Student: The target is a STAS/SEC14 domain-containing protein from Maricaulis: MPVILEAGSPASLLLVRFSGTLAPDGAAEDLARISEESAGYSALLADWREAEIALSTIEFMSLTDDWFRMPAARLKAAHIFHAERHKDQAMLFQTKGFLVGGQFRVFSEYGEARSWLDAWTGPRA

The starting binder is an antibody Fv: VH: EVQLVESGGGLIQPGGSLRLSCAASGFTFSEYAMSWVRQAPGKGLEWVSVINTEGEIYYADSVKGRFTISRDNSKNTLYLQMSSLRAEDTAVYYCARVNYNGSNYWGQGTMVTVSS VL: DIQMTQSPFTLSASVGDRVTITCRASQSIITLFNWYQQKPGKAPKLLIYAIHKLKSGVPSRFSGSESGTDFTLTISSLQPEDFATYYCQQLGADLTTFGQGTKVEIK

A model of the two together, with the target as the first chain:
């Protein structure tokens, strides 16, 4: 599995790093695992920058739909995509999330993502 | 049943201002993104603006700086404040409920005519 | 900005015909892509979302597909109630755009 999960600082933050190929025949299982592991956390930082997203448009749209139905999608989340390689995927992900209205943001830089998460310290009131 | 009812359209001179309202019923209004889409007489559809459940907003370039979308969840009402109106703003204005898959419910529209 | 070029602008057809309407994006994109039907004097109705998925209650004679920058709506056997104007829509983070429309008229 090309997905690494670990507790961050603070320990209520789940860190997710993608370091391999996200392919159609494993992508849903990877997301389900992340959502299951998120159950003890209040925030999520997902770093996609090293991922190779080997999904067609239809496949990526379906995966994104599945994600936004999962409990993990309700956490405050920062998603970091590679600015050039993932431009279209990041745009689609942001659009679908915008329409759902979740507490998330898409970034291309770790420092910006971290600053945004650190400014938010808990669940919505 | 989902219902969306637009109002506030009418005849206005160029440079004028007008506020459109959309009354929503039959669903939990606060849980959905809402949008305005317009259609000039005999022409196609043109997206105008969208507001999500968190109050984040997007505008089409053609209306940015002149139109303001807003919502009042306590009244189940979507608004479009239009200013600096131009002849090319003449259209039927539709209110639409949006989910992550598009505009799945539409009102019947209200006509705005901008003419000297 | 992404431009959507919808063709044909007008299509004359008979009941039972196979009808194909195309939208071409000005560049290759990964996007939400929808189809709407509009009858005279009525608001548009969502037919197809996410390129190929039918909205609940839409007859199976409607289908959507993608090849490269081309997005296609097909009506496999045209029915009298299908005479209408059809619009494509792309939905991206910064911009949403409708095609110019295709009016399907009785021959």

What is the site like?

Tutor: It is mostly helical. One target stretch presents T57, I58, M61 and D65, and another runs from D88 to V100, with hydrophobic M91, L92, F98 and L99 around T95 and K96. The light chain spans both, while heavy CDR2 gathers around F98. Antibody residues are labelled heavy or light and numbered sequentially along each chain; unlabelled residues are the target's. Every structure, gain, loss and tie here is a computational estimate rather than a measurement.

Student: What happens with heavy N52L/E56L plus light I30V/A50G?

Tutor: Computed binding goes down. At the start, heavy N52 hydrogen-bonds to the F98 backbone, heavy E56 lies against F98, light I30 meets T57, D88, Q89 and L92, and light A50 grazes M61. A leucine side chain cannot make that bond, and both light mutations remove carbon. Any of this could matter, but the variant cannot be placed reliably. The starting design remains the current lead.

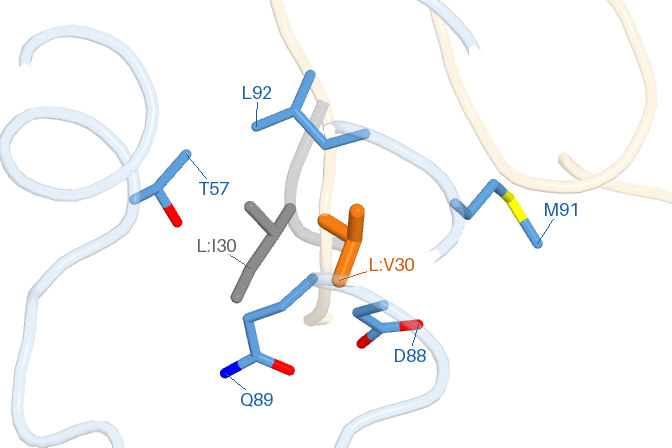
Light I30V is overlaid on the earlier pose near T57, D88, Q89 and L92, with the old side chain gray, the new one orange and target residues blue. In every panel, a dashed line is a polar contact in that particular model; the text goes by what most predictions agree on, which may be fewer bonds.

Student: And heavy V50L/N52S/Y100V with light L32Y?

Tutor: Predicted affinity is lower, so these are dropped. Heavy V50 and heavy N52 originally contact F98, heavy Y100 reaches D65, R69 and V100, and light L32 sits against L92 and K96. Resizing them all may spoil the fit, though the new arrangement is uncertain and no single mutation can be blamed.

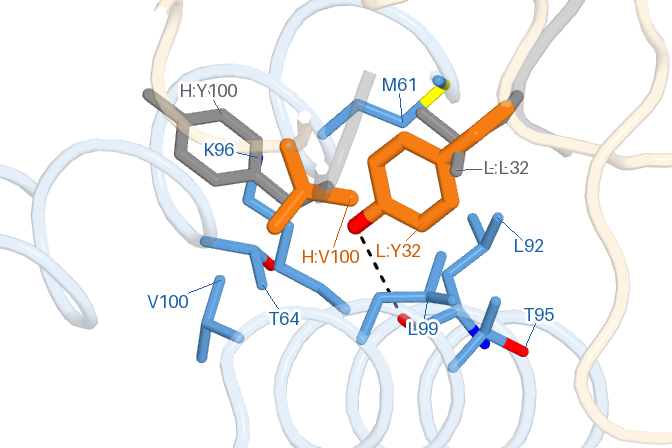
Light L32Y and heavy Y100V are shown with target residues including L92, K96, L99 and V100.

Student: What about light I29D alone?

Tutor: It is predicted to be deleterious and is discarded. Light I29 only brushes D88, and the variant has no dependable pose. Aspartate might repel D88, or the loop may need isoleucine's hydrophobic bulk to hold its shape.

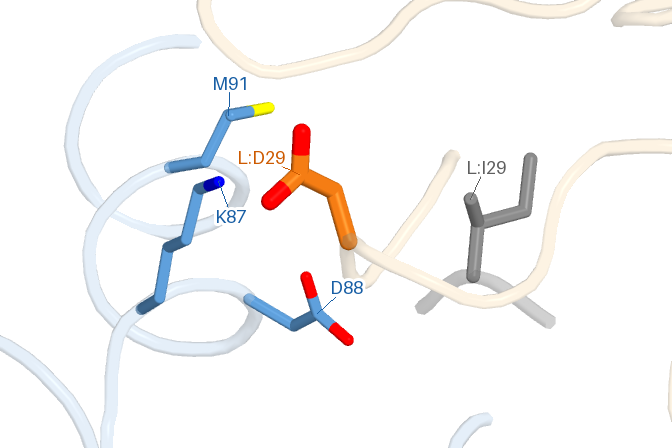
Light I29D is laid onto the earlier pose beside K87, D88 and M91.

Student: How does light K53S fare?

Tutor: This variant is predicted to bind more weakly, so lysine stays. Light K53 has only marginal contact with D65, but opposite charges attract at a distance. Losing that attraction is a plausible cause, although serine's placement is unresolved.

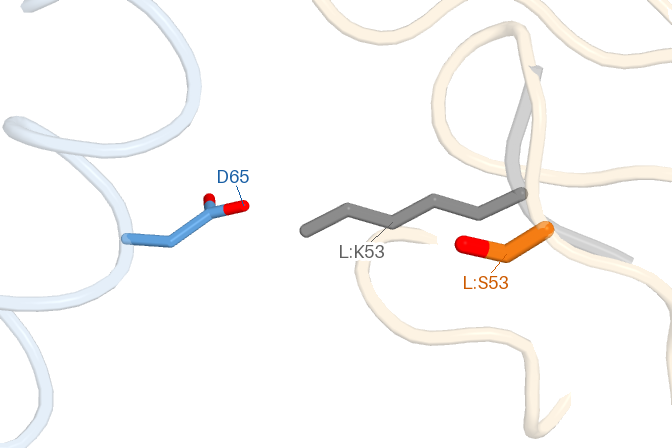
Light K53S is superimposed on the earlier pose with D65.

Student: And light S28G?

Tutor: Computed binding falls, leaving the current lead unchanged. Light S28 skims D88, which hardly explains the result, and the variant's docking is uncertain. Glycine may loosen the loop, and it removes a hydroxyl that could pair with aspartate.

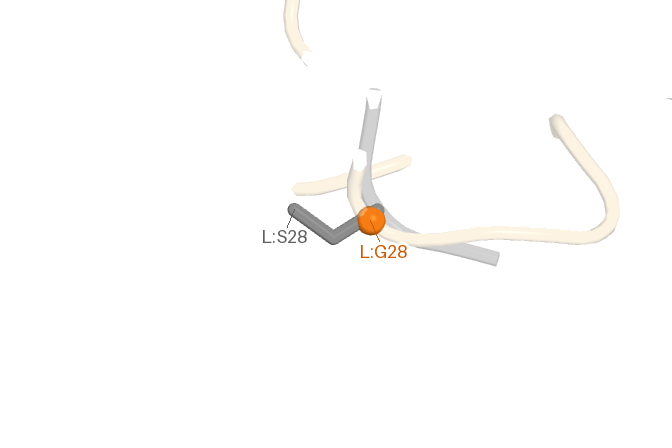
Light S28G is shown on the earlier pose, with no target residue close enough to draw.

Student: What does light A50Y do?

Tutor: Predicted affinity is higher, and this becomes the current lead. Where alanine scarcely reached M61, tyrosine rests against M61 and D65 and hydrogen-bonds to D65 and K96. Its ring suits methionine while its hydroxyl serves the charged pair. That apparently outweighs heavy Y100 losing its D65 contact and R69 hydrogen bond.

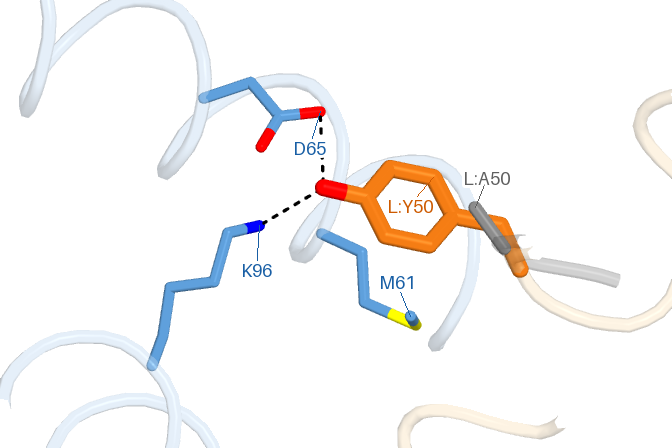
Light A50Y is shown with M61, D65 and K96.

Student: On that background, what about heavy N101Y with light L32I/A93V?

Tutor: Computed binding goes up, and all three carry forward. Light A93 only grazed M91, whereas valine lies against T95 and F98 and makes a backbone hydrogen bond to T95. Light 32 keeps K96 and trades M61, its neighbor in the previous lead, for L92. Heavy 101 has no persistent contact before or after, while heavy Y100 regains D65 and loses V100. The valine's added surface looks helpful, but its effect is not isolated.

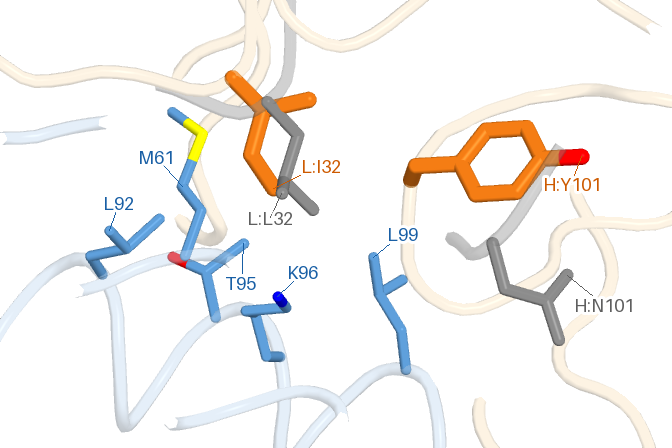
Light L32I and heavy N101Y appear with M61, L92, T95, K96 and L99.

Student: What comes of heavy Y100S with light I30F/T31I/G92S?

Tutor: The variant is predicted to bind more tightly and takes over as the current lead. Light I30 was by now touching T57 and D88; phenylalanine adds S56, F60, Q89 and L92, bridging both stretches. Heavy S100 replaces tyrosine's packing against D65 with a hydrogen bond. Light 31 and light 92 still make only glancing contacts. The broad phenyl ring is a likely contributor, though the credit belongs to the set.

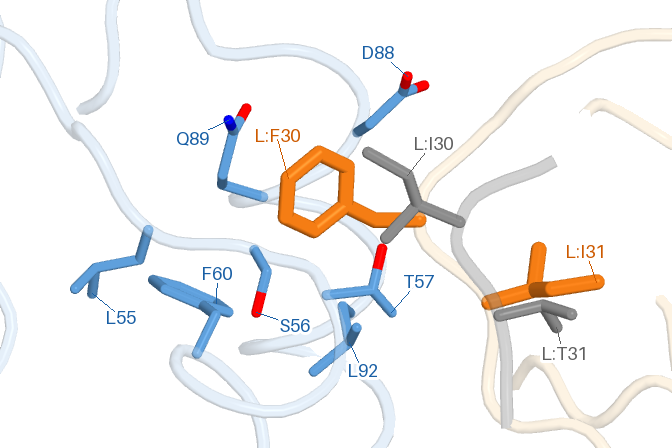
Light I30F/T31I is shown among target residues including S56, T57, F60, D88, Q89 and L92.

Student: And heavy S100G with light I30's replacement changed again, as light F30L?

Tutor: The pair is predicted to be about neutral, so the current lead stays. Leucine keeps T57, D88 and Q89 but gives up S56, F60 and L92. Glycine loses serine's bond to D65 and bonds to K96 through its backbone. The effects may offset each other, or both positions may be tolerant. Fewer contacts need not mean lower predicted affinity.

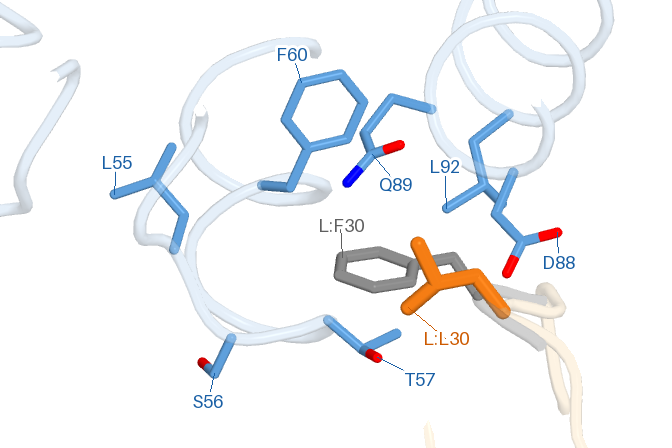
Light F30L is shown with neighbors including T57, F60, D88, Q89 and L92.

Student: How about heavy N52I/T53F with light Y50N/V93M?

Tutor: Computed binding drops sharply, and none is kept. Isoleucine cannot reproduce heavy N52's bond to F98, and asparagine probably lacks light Y50's reach to D65 and K96. Heavy T53 lies just beside V100, G101 and G102, and light V93 fits against Q94, T95 and F98, so larger residues might crowd either spot. Without a trustworthy pose, these remain inferences.

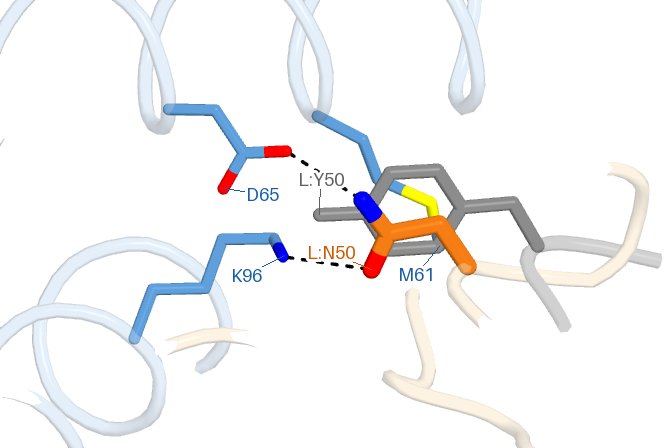
Light Y50N is shown beside M61, D65 and K96.

Student: What happens with light Y50A/T96W?

Tutor: Together they are predicted to be beneficial, giving a new current lead. Light T96 had no stable contact, but tryptophan reaches L99. Alanine at light 50 retains M61 and gives up the bonds to D65 and K96, which heavy Y101 now makes instead. Meanwhile heavy A33 loses L99, and heavy S100 loses its D65 bond. One tyrosine seems to take over from another, so this does not show that alanine alone is preferable.

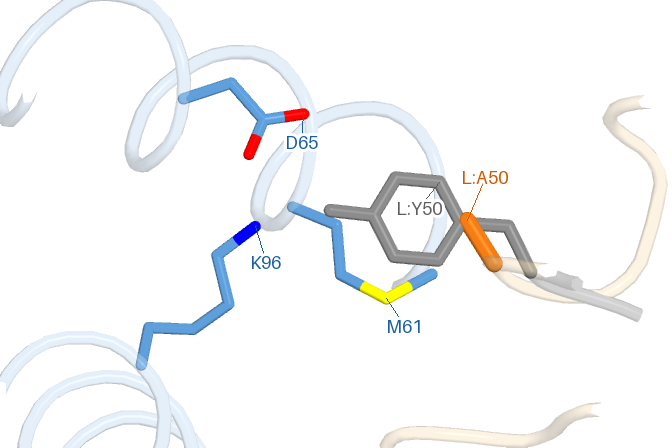
Light Y50A is drawn with M61, D65 and K96.

Student: And light K55Q/V93I?

Tutor: Predicted affinity rises, and both are retained. Light 55 makes no lasting target contact in either form. In the preceding lead, light V93 touches F98 and makes a backbone bond to T95; isoleucine preserves both and adds packing against Q94 and T95. Heavy Y101 also gains a bond to the M61 backbone. Better filling at light 93 is plausible, though the glutamine could contribute indirectly.

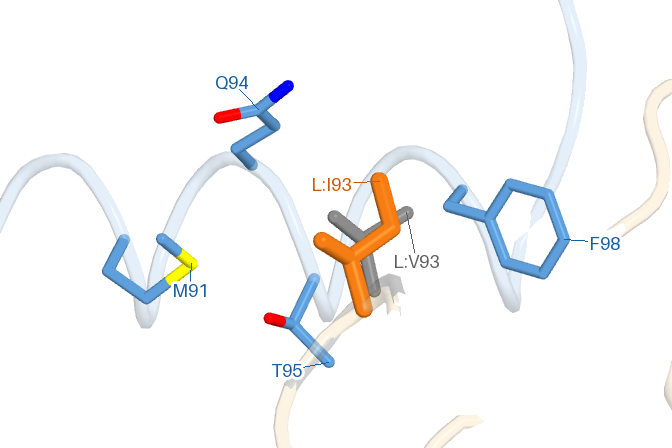
Light V93I appears with M91, Q94, T95 and F98.

Student: What about heavy E54L/E56D with light I51T?

Tutor: That variant is predicted to bind far more weakly and is set aside. In the current lead, heavy E54 hydrogen-bonds to the G102 backbone, heavy E56 touches F98 and forms a salt bridge with R105, and light I51 nestles against T57, I58 and M61. No reliable pose emerges, but leucine lacks the bonding group, aspartate may be too short despite keeping the charge, and threonine offers less hydrophobic surface.

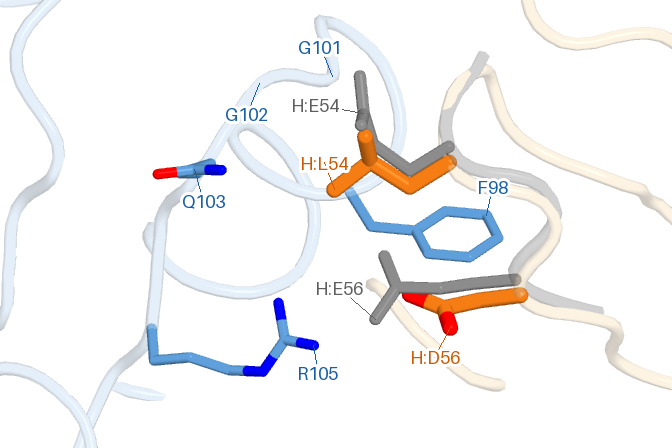
Heavy E54L/E56D is overlaid on the earlier pose near F98, G101, G102, Q103 and R105.

Student: And heavy N52M by itself?

Tutor: Predicted affinity is much lower, so asparagine stays. Heavy N52 both touches F98 and hydrogen-bonds to its backbone. Methionine's placement is uncertain, but it is longer and lacks the amide. This suggests a need for a compact, precisely positioned polar group, consistent with the earlier variants carrying leucine, serine or isoleucine here alongside other mutations.

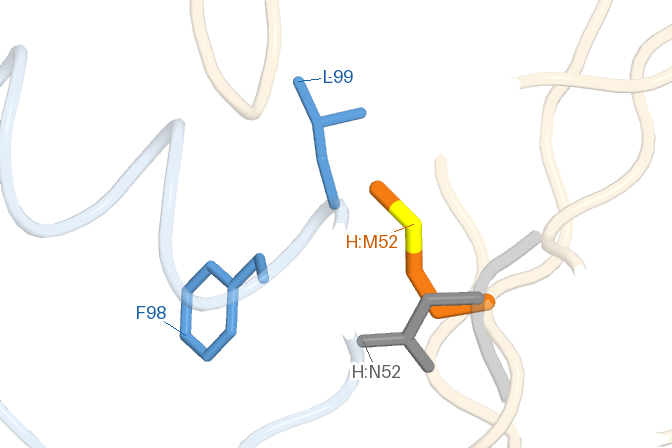
Heavy N52M is shown with F98 and L99.

Student: Which design comes out best overall?

Tutor: The one with heavy Y100S/N101Y and light I30F/T31I/L32I/K55Q/G92S/A93I/T96W, with light 50 back at alanine. Its computed binding is far stronger than the start's, and its interface is modelled with confidence. Its sequence is: VH: EVQLVESGGGLIQPGGSLRLSCAASGFTFSEYAMSWVRQAPGKGLEWVSVINTEGEIYYADSVKGRFTISRDNSKNTLYLQMSSLRAEDTAVYYCARVNSYGSNYWGQGTMVTVSS VL: DIQMTQSPFTLSASVGDRVTITCRASQSIFIIFNWYQQKPGKAPKLLIYAIHKLQSGVPSRFSGSESGTDFTLTISSLQPEDFATYYCQQLSIDLWTFGQGTKVEIK

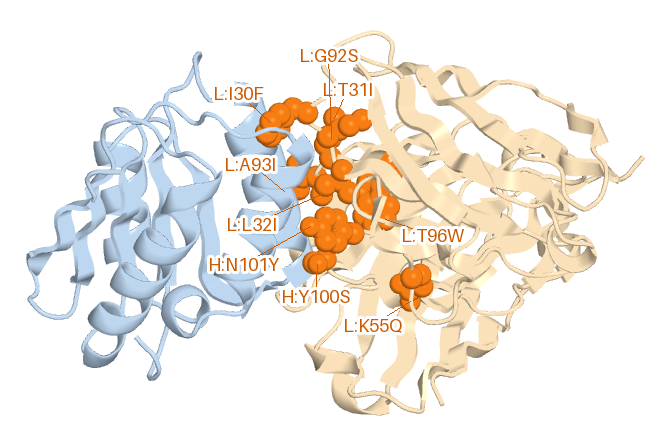
The whole final complex is shown with the target pale blue, the binder pale orange and side chains that differ from the start as orange spheres.

Student: So what does this target want from a binder?

Tutor: The predictions favor surrounding F98 with heavy V50, heavy Y58 and light I93, and especially keeping the amide of heavy N52 at its backbone. They favor glutamates at heavy 54 and heavy 56, reaching G102 and R105, and a tyrosine bonding to both D65 and K96, finally supplied by heavy 101. Hydrophobic side chains cover much of the rest: phenylalanine or perhaps leucine at light 30, isoleucine at light 51 against I58 and M61, and tryptophan at light 96 against L99. Many of these preferences come from grouped mutations, so their individual weights are uncertain.

At the edges, the predictions favor keeping light S28 and light K53, which end up forming a hydrogen bond with D88 and a salt bridge with D65, respectively. They argue against aspartate at light 29, against trimming residues merely because their contacts look slight, and most strongly against trading the polar contacts of heavy CDR2 for hydrophobic bulk.